Client: What chemical problem does this site on aminoglycoside N(3)-acetyltransferase pose for a minibinder?

Consultant: It is largely polar and rich in loops, with acidic side chains, glycines and exposed backbone. A binder must cover it while replacing the hydrogen bonds those groups make with water. All structures and outcomes here are computed predictions, not assay measurements.

Client: The target sequence is: MQLEDDLSEKDTINATEERPHTITSLISDLRKLGVQSGMTVLVHSSLSSIGWVCGGAVSVILALEKVLGKTGTLLMPTHSGDLSDPKNWGNPAVPEAWWDTIRAEMPAFDPALTPTRGMGIIPETFRKQKGVIRSSHPNASFAAWGKNNTYLIQDNHLDYQMNEKSPIGRLYELDGYILLLGVDYMNNTSFHLAEYKADYSGKEEVLEYAPVMEKGRRVWKAYHDIAFDCDDFESIGQSYEKENPIKIGLIGSANSRLIRQKELVDYSVRWMELNRK

Our starting binder, the initial template, is: MLDDLSDEEFEELFEIMEEAWNEILVNDAADEEAFFVNYVLDRVFDRFSSDEDEESRRRRLRRELIKAVYYYVAWRFGMGFGGKLGRRLRRRR

Predicted structure:
Amino acid sequence: MQLEDDLSEKDTINATEERPHTITSLISDLRKLGVQSGMTVLVHSSLSSIGWVCGGAVSVILALEKVLGKTGTLLMPTHSGDLSDPKNWGNPAVPEAWWDTIRAEMPAFDPALTPTRGMGIIPETFRKQKGVIRSSHPNASFAAWGKNNTYLIQDNHLDYQMNEKSPIGRLYELDGYILLLGVDYMNNTSFHLAEYKADYSGKEEVLEYAPVMEKGRRVWKAYHDIAFDCDDFESIGQSYEKENPIKIGLIGSANSRLIRQKELVDYSVRWMELNRK
Amino acid sequence: MLDDLSDEEFEELFEIMEEAWNEILVNDAADEEAFFVNYVLDRVFDRFSSDEDEESRRRRLRRELIKAVYYYVAWRFGMGFGGKLGRRLRRRR
């Protein structure tokens, strides 16, 4: 048992040398982890974690869609965090003297044209697939394929980007799943839904800005949100795992987790109310 | 391992991460994560050596750098932070 983690990592390295990962092997891995036809799954992914895949990101996407089938739904974050106020960017992001120009000239979010930023190549490839639709939030968009794609993506409001009216809030209503595919709980945006739901004393309303199209014009638009805090996301996830069985396994070489989203969010609300002040 | 860097080691790592991201933007790299991880790994491999053999060290650093890219992007664009690297990045604002 305890040697299985060490052997699994070594076998992953050795398997990369023996044969590439493929659509066929990824389908098998996904099914073994517990992904089933008809599920609605939000995927956070790292292609680098999977290892070498014949066909790269395309093969990962096709494997997921094959396993989920015509009755399933695939959701991925397609965020473009650079469509935001340069005041909040990290040093050395850009000189302060440039801020007004950026605010005036940054192109408005375009679901078809605006690339993702920092989401990895899998969602960047996914958003371009025919039949995939992308939500309209300039900073925090999501893309969806399959049976429930329209429900997940529709009527996305600018204010409160990750609340109950967002794609992750709608995933919560569907009692869907989170697949952490080679990434850790730090990347789990469903915890932000818990932040809106939880009552904790450090919760702060903020004013955010983004470039949007309004009535055919590019506008630098202000919107309301809460200040997000992901410092404790890894702690929340590890605490959840200790108390609740989850499905853990390898997708290619990537340590992966399949989790019921509603249960994790509900746990996280209680955790935040206890631990955030 | 990267979470335990001295202030001087962190500054050196930070500069390399900045270079990586700037090269991603200049070259419009299609796979930002892979570019970042490979760029930084190639420049820090011998810097943070341990008692591991080279293959084990490379694998471990690669896993750590996959995490680091997400912390860096979150910091660079004013998003949330986590872990020791995230907290150290916040101090640089």

What happens with L25M, V69F and G80R?

Consultant: Binder Leu25 and Val69 have no steady contact, and Gly80 only grazes target Met186 and Cys230. The mutant scores far above the start and becomes the template. Met25 lies against target Arg117, Phe69 covers Gly118, and Arg80 forms salt bridges with Asp229 and Asp231, plus a backbone hydrogen bond to Cys230. Each plausibly fills unused space, though none is tested alone.

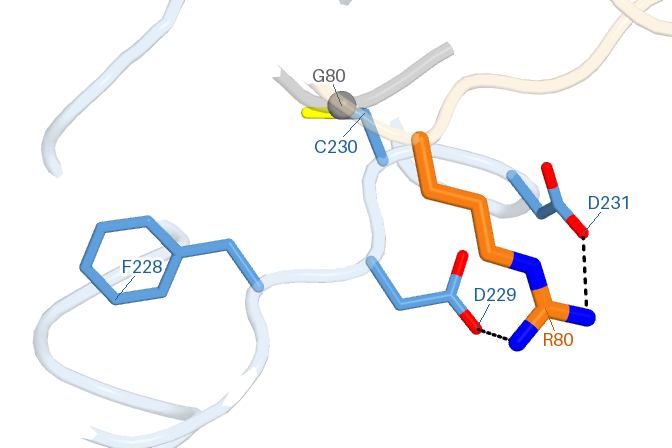
G80R beside target Phe228, Asp229, Cys230 and Asp231, with the old side chain gray, the new one orange and target residues blue. Only one of the repeated predictions is pictured each time, with dashes for its possible hydrogen bonds; the text goes by what most predictions agree on, which may be fewer bonds.

Client: What about E55L, Y70F and M79R?

Consultant: Binder Glu55 makes no steady contact, Tyr70 rests on target Asn187, and Met79 on His192, Phe228 and Cys230. The mutant ranks level with the template, which stays. Leu55 brushes target Asn14, Phe70 reaches Ser46, Val183, Met186 and Asn187, and Arg79 hydrogen-bonds to Asn139 and Gln161. Losses elsewhere, including packing on target Met1, may offset these gains.

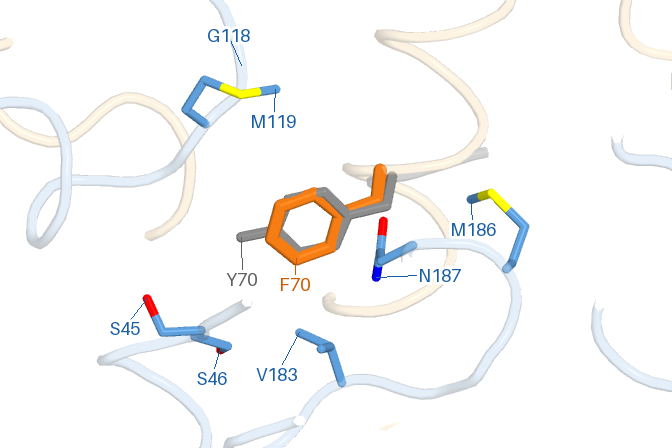
Y70F among target Ser46, Val183, Met186 and Asn187.

Client: And M79R with Y72F and W75H?

Consultant: Binder Met79 has that same packing, Tyr72 skims target Asn91 and Pro92, and Trp75 covers Gly90 and Asn91. The ranking is essentially unchanged, so we keep the template. Phe72 gains packing and a backbone hydrogen bond at target Asn91, the smaller His75 hardly reaches that loop, and Arg79 leans on Phe228. Contact seems redistributed rather than added.

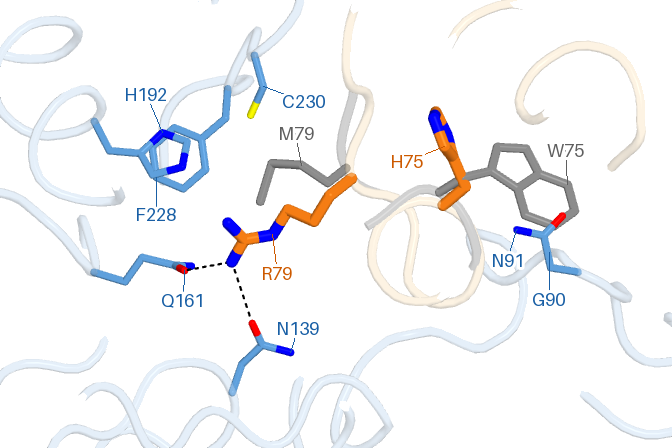
M79R and W75H with target Gly90, Asn91, His192 and Phe228.

Client: Suppose we make N38D, W75F and R80E.

Consultant: Binder Asn38 hydrogen-bonds to target Ser8, Trp75 covers Gly90 and Asn91, and Arg80 pairs with Asp229 and Asp231. This scores about the same as the template and is not adopted. Asp38 still bonds to target Ser8, though near the like charge of Asp11, and Phe75 still covers its loop. Glu80 loses the salt bridges but retains the backbone bond to target Cys230, suggesting that those bridges are dispensable in this setting.

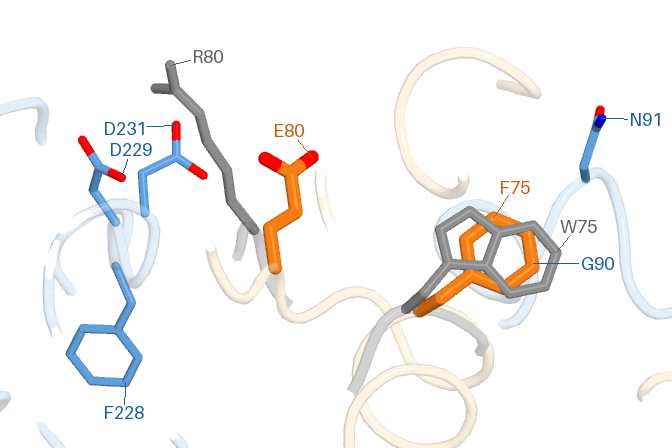
W75F and R80E with target Gly90, Asn91, Asp229 and Asp231.

Client: How about E32D, E33R and R62Y?

Consultant: Binder Glu32 pairs with target Arg117 and bonds to the Gly118 backbone, Glu33 bonds to Ser46 and Ser48, and Arg62 pairs with Asp11. The set is predicted to destabilize the complex severely, and we discard it. No reliable pose emerges. Shortening one charged side chain, reversing another and neutralizing a third probably disrupts too many polar links.

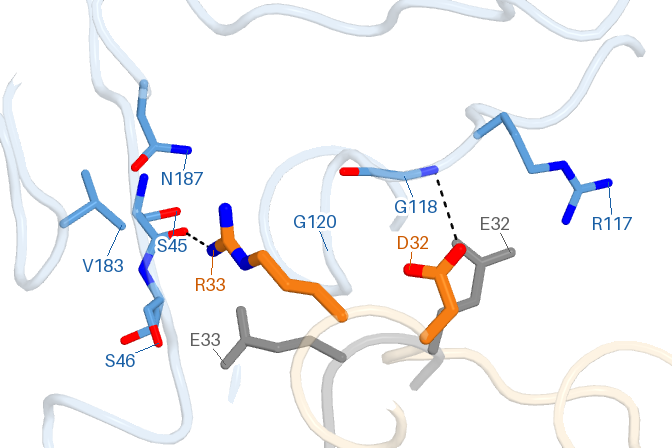
E33R and E32D with target Ser46, Arg117 and Gly118.

Client: What do R43L, I66L, M79F and R93V do?

Consultant: Binder Arg43 pairs with target Glu4, Ile66 sits on Ser48, Met79 on His192, Phe228 and Cys230, and Arg93 grazes Trp89 and Gly90. The mutant ranks far lower, leaving the template in place. The binder shifts: Leu43 loses contact, Leu66 moves to target Ser46, Phe79 merely brushes Phe228, and Val93 meets Asn91. Greasier side chains apparently fail to replace the lost salt bridge and fit.

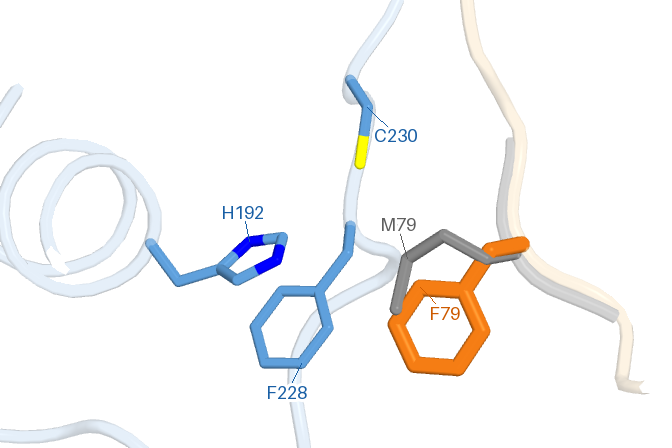
M79F beside target His192, Phe228 and Cys230.

Client: What if Y70F and M79R come with D42E and Y71I?

Consultant: Binder Asp42 lies near the like charge of target Glu4, Tyr70 rests on Asn187, Tyr71 on Met186, and Met79 on His192, Phe228 and Cys230. This ranks higher and becomes the template. Glu42 has no steady contact, Phe70 spans target Gly118, Val183 and Asn187, Ile71 stays on Met186, and Arg79 bonds to Asn139 and Gln161. Since Y70F and M79R made no net difference alongside E55L, relieved repulsion at 42 or a better fit at 71 may contribute.

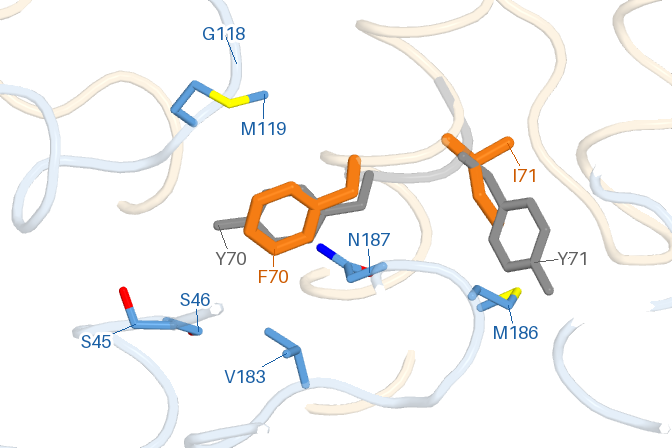
Y70F and Y71I with target Gly118, Val183, Met186 and Asn187.

Client: How do E18Q, F77L, R79L and R80H fare?

Consultant: Binder Glu18 skims target Pro92, Phe77 lies across Gly81, Asp82 and Trp89, Arg79 bonds to Asn139 and Gln161, and Arg80 pairs with Asp229 and Asp231. The mutant scores below the template and is dropped. Gln18 and Leu79 lack steady contacts, Leu77 misses target Trp89, and His80 only brushes Phe228 and Cys230. Losing aromatic coverage and polar reach together is a likely cause.

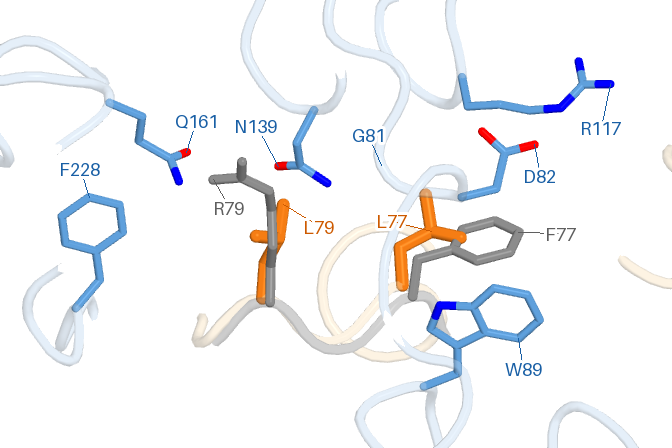
F77L and R79L with target Gly81, Asp82, Trp89, Asn139 and Gln161.

Client: And M25V, E32A, I71L and R80K?

Consultant: Binder Met25 and Glu32 both engage target Arg117, Ile71 touches Met186, and Arg80 holds the aspartate pair. This ranks far lower and is rejected. Leu71 keeps its contact, but Val25 and Ala32 make none, and binder Trp21 also leaves target Arg117. Lys80 forms no salt bridge despite its charge. Since an earlier mutant tolerates losing those bridges, I suspect the stripped surroundings of target Arg117 more.

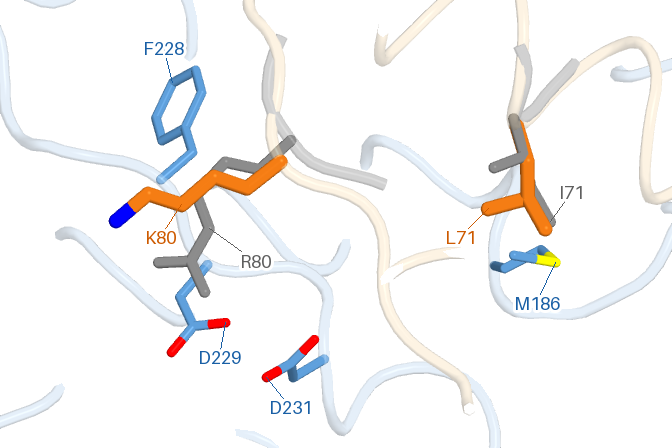
R80K and I71L with target Met186, Asp229 and Asp231.

Client: What follows from F69L, R79E and R87K?

Consultant: Binder Phe69 covers target Gly118, Arg79 bonds to Asn139 and Gln161, and Arg87 grazes Asp231. A large destabilization is predicted, so the template stands. The mutant has no dependable placement. Leucine may cover the glycine less well than a flat ring, and Glu79 adds negative charge near an acidic stretch of the target, but these effects cannot be separated.

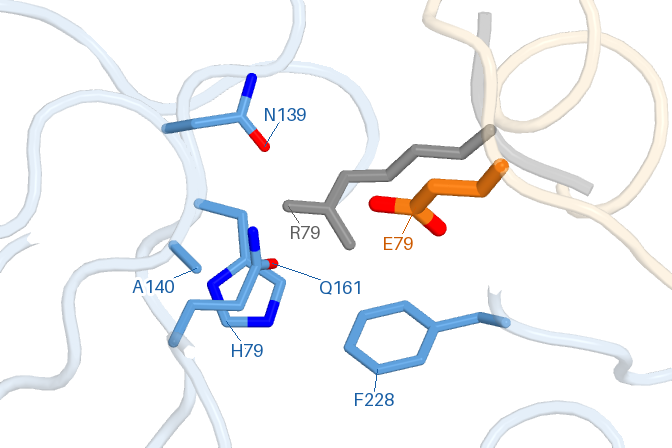
R79E, overlaid on the template's pose, with target Asn139, Gln161 and Phe228.

Client: Consider W75H, R79W and G82F.

Consultant: Binder Trp75 covers target Gly90 and Asn91, Arg79 bonds to Asn139 and Gln161, and Gly82 skims Met186, Cys230 and Asp231. The mutant scores below the template, which we retain. His75 keeps only target Gly90, and Trp79 just brushes Asn139. Phe82 packs and makes a backbone bond at target Asp231, while binder Arg80 loses its bridge there. Bulky rings may suit this polar patch poorly.

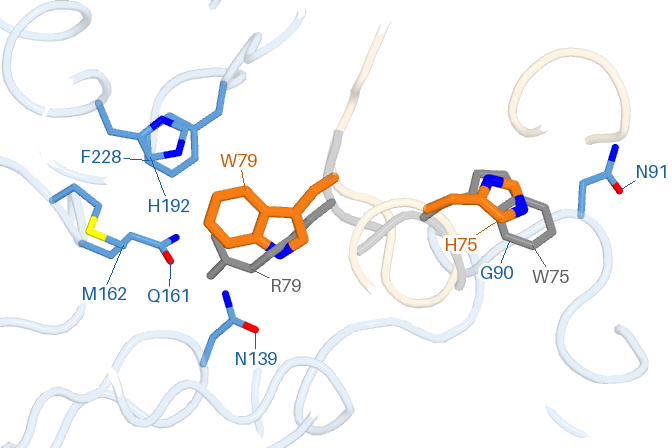
W75H and R79W with target Gly90, Asn91, Asn139 and Gln161.

Client: What about F69V, F70Y, I71Y and R80G, all starting residues?

Consultant: Binder Phe69 covers target Gly118, Phe70 spans Gly118, Val183 and Asn187, Ile71 touches Met186, and Arg80 holds the aspartates. Reverting them ranks far lower and is not carried forward. The pose moves, Val69 and Gly80 lose contact, Tyr70 retains only target Asn187, and Tyr71 stays on Met186. Binder Lys67 also loses its bridge to target Asp184. The four template residues probably help seat the binder collectively.

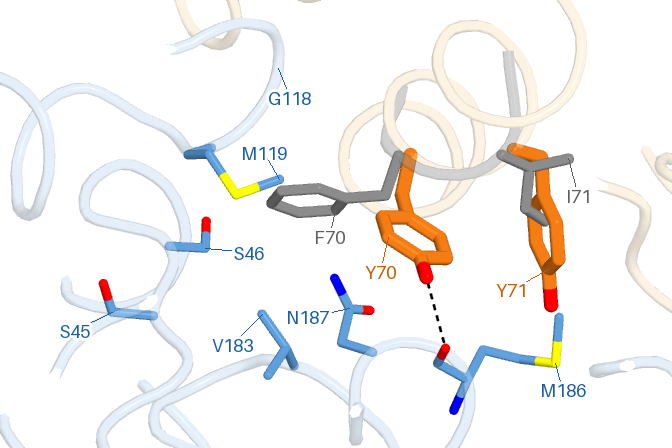
F70Y and I71Y with target Gly118, Val183, Met186 and Asn187.

Client: And K67E, F69D and F81M?

Consultant: Binder Lys67 pairs with target Asp184, Phe69 covers Gly118, and Phe81 rests on Met186 and Asn187. The mutant scores far below the template and is set aside. Its pose is too uncertain to read contacts from. Presumably Glu67 repels target Asp184, while Asp69 puts a charge where a nonpolar ring sat.

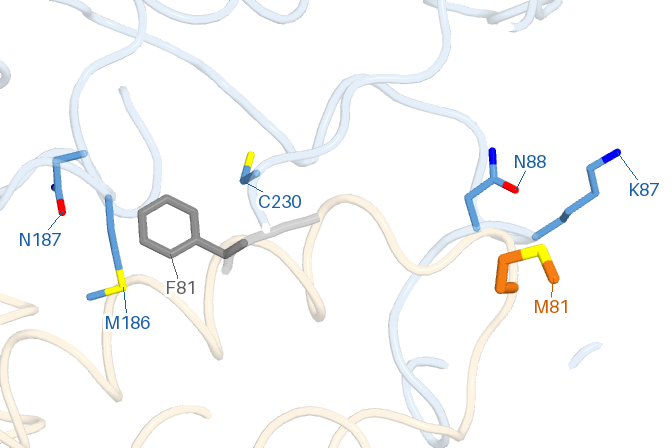
F81M, overlaid on the template's pose, with target Met186, Asn187 and Cys230.

Client: How do M25L, A29I, F70Y and R79M compare?

Consultant: Binder Met25 lies on target Arg117, Ala29 has no steady partner, Phe70 spans Gly118, Val183 and Asn187, and Arg79 bonds to Asn139 and Gln161. This ranks lower, so the template holds. Leu25 loses contact, Ile29 grazes target Met1, Tyr70 keeps only Asn187, and Met79 moves onto Phe228. Methionine's reach at 25 and the absence of a hydroxyl at 70 may both allow closer packing.

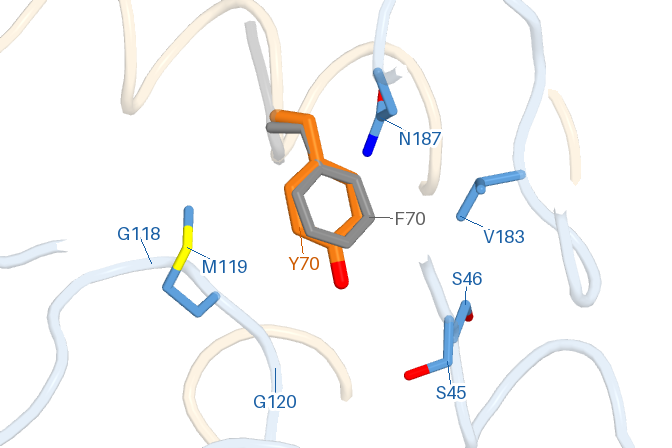
F70Y among target Gly118, Val183 and Asn187.

Client: What happens with D28G, E55L and F81P?

Consultant: Binder Asp28 and Glu55 have no steady contacts, and Phe81 rests on target Met186 and Asn187. The set is predicted to stabilize the complex and becomes the template. Gly28 and Pro81 touch the target only lightly, and Leu55 makes no steady contact. However, binder Arg80 gains backbone bonds to target Cys230 and Asp231, and binder Arg59 bonds to the Asn14 backbone, although Arg79 loses its earlier hydrogen bonds. Proline may shape the loop for backbone pairing, and shedding acids may suit an acidic target.

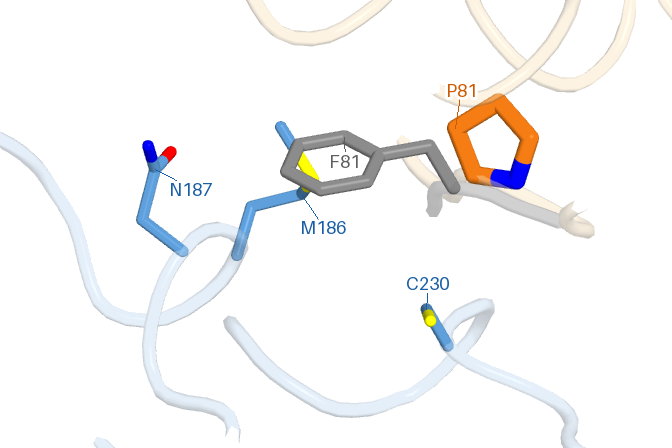
F81P beside target Met186, Asn187 and Cys230.

Client: And E32L, R58Y and F69M?

Consultant: Binder Glu32 engages target Arg117 and Gly118, Arg58 pairs with Asp11, and Phe69 covers Gly118. The mutant ranks far lower and is not kept. No trustworthy pose results. Leucine and tyrosine cannot form the salt bridges, and flexible methionine may be a poor substitute for the ring.

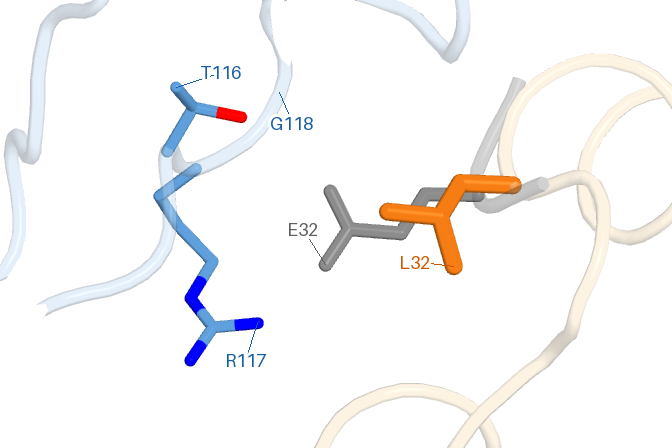
E32L, overlaid on the template's pose, with target Thr116, Arg117 and Gly118.

Client: Which design is best overall?

Consultant: The template carrying L25M, D28G, D42E, E55L, V69F, Y70F, Y71I, M79R, G80R and F81P. It scores far above the start, with a confidently predicted interface.

Its sequence is: MLDDLSDEEFEELFEIMEEAWNEIMVNGAADEEAFFVNYVLERVFDRFSSDEDELSRRRRLRRELIKAFFIYVAWRFGRRPGGKLGRRLRRRR

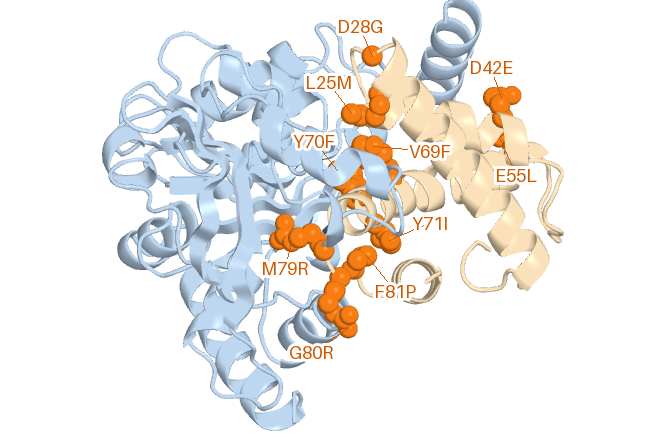
The final complex, with the target pale blue, the binder pale orange and side chains that differ from the start as orange spheres.

Client: So what does this target want from a binder?

Consultant: The predictions favor close coverage of target Arg117 and Gly118: binder Glu32 for the salt bridge and backbone bond, Trp21 and Met25 against the arginine, and Phe69 over the glycine. Every mutant replacing Glu32 or Phe69 ranks far lower, though always with other mutations present.

Nearby, they favor nonpolar binder Phe70 and Ile71 against target Val183, Met186 and Asn187, with aromatic Trp75 and Phe77 along the target's Trp89 to Asn91 loop. Binder Glu33 supplies a hydrogen bond to target Ser46.

Around the edges, they favor arginines: binder 43 at target Glu4, 58 and 62 near Asp11, and 80, 87 and 90 at Asp229 and Asp231. Binder position 80 also pairs through its backbone and tolerates glutamate in one mutant, while Arg79 changes partners and seems less of a fixed anchor.

They argue against shortening the side chains around target Arg117, replacing salt bridges with hydrophobic residues, placing large rings at binder position 79, and reversing the charge facing target Asp184.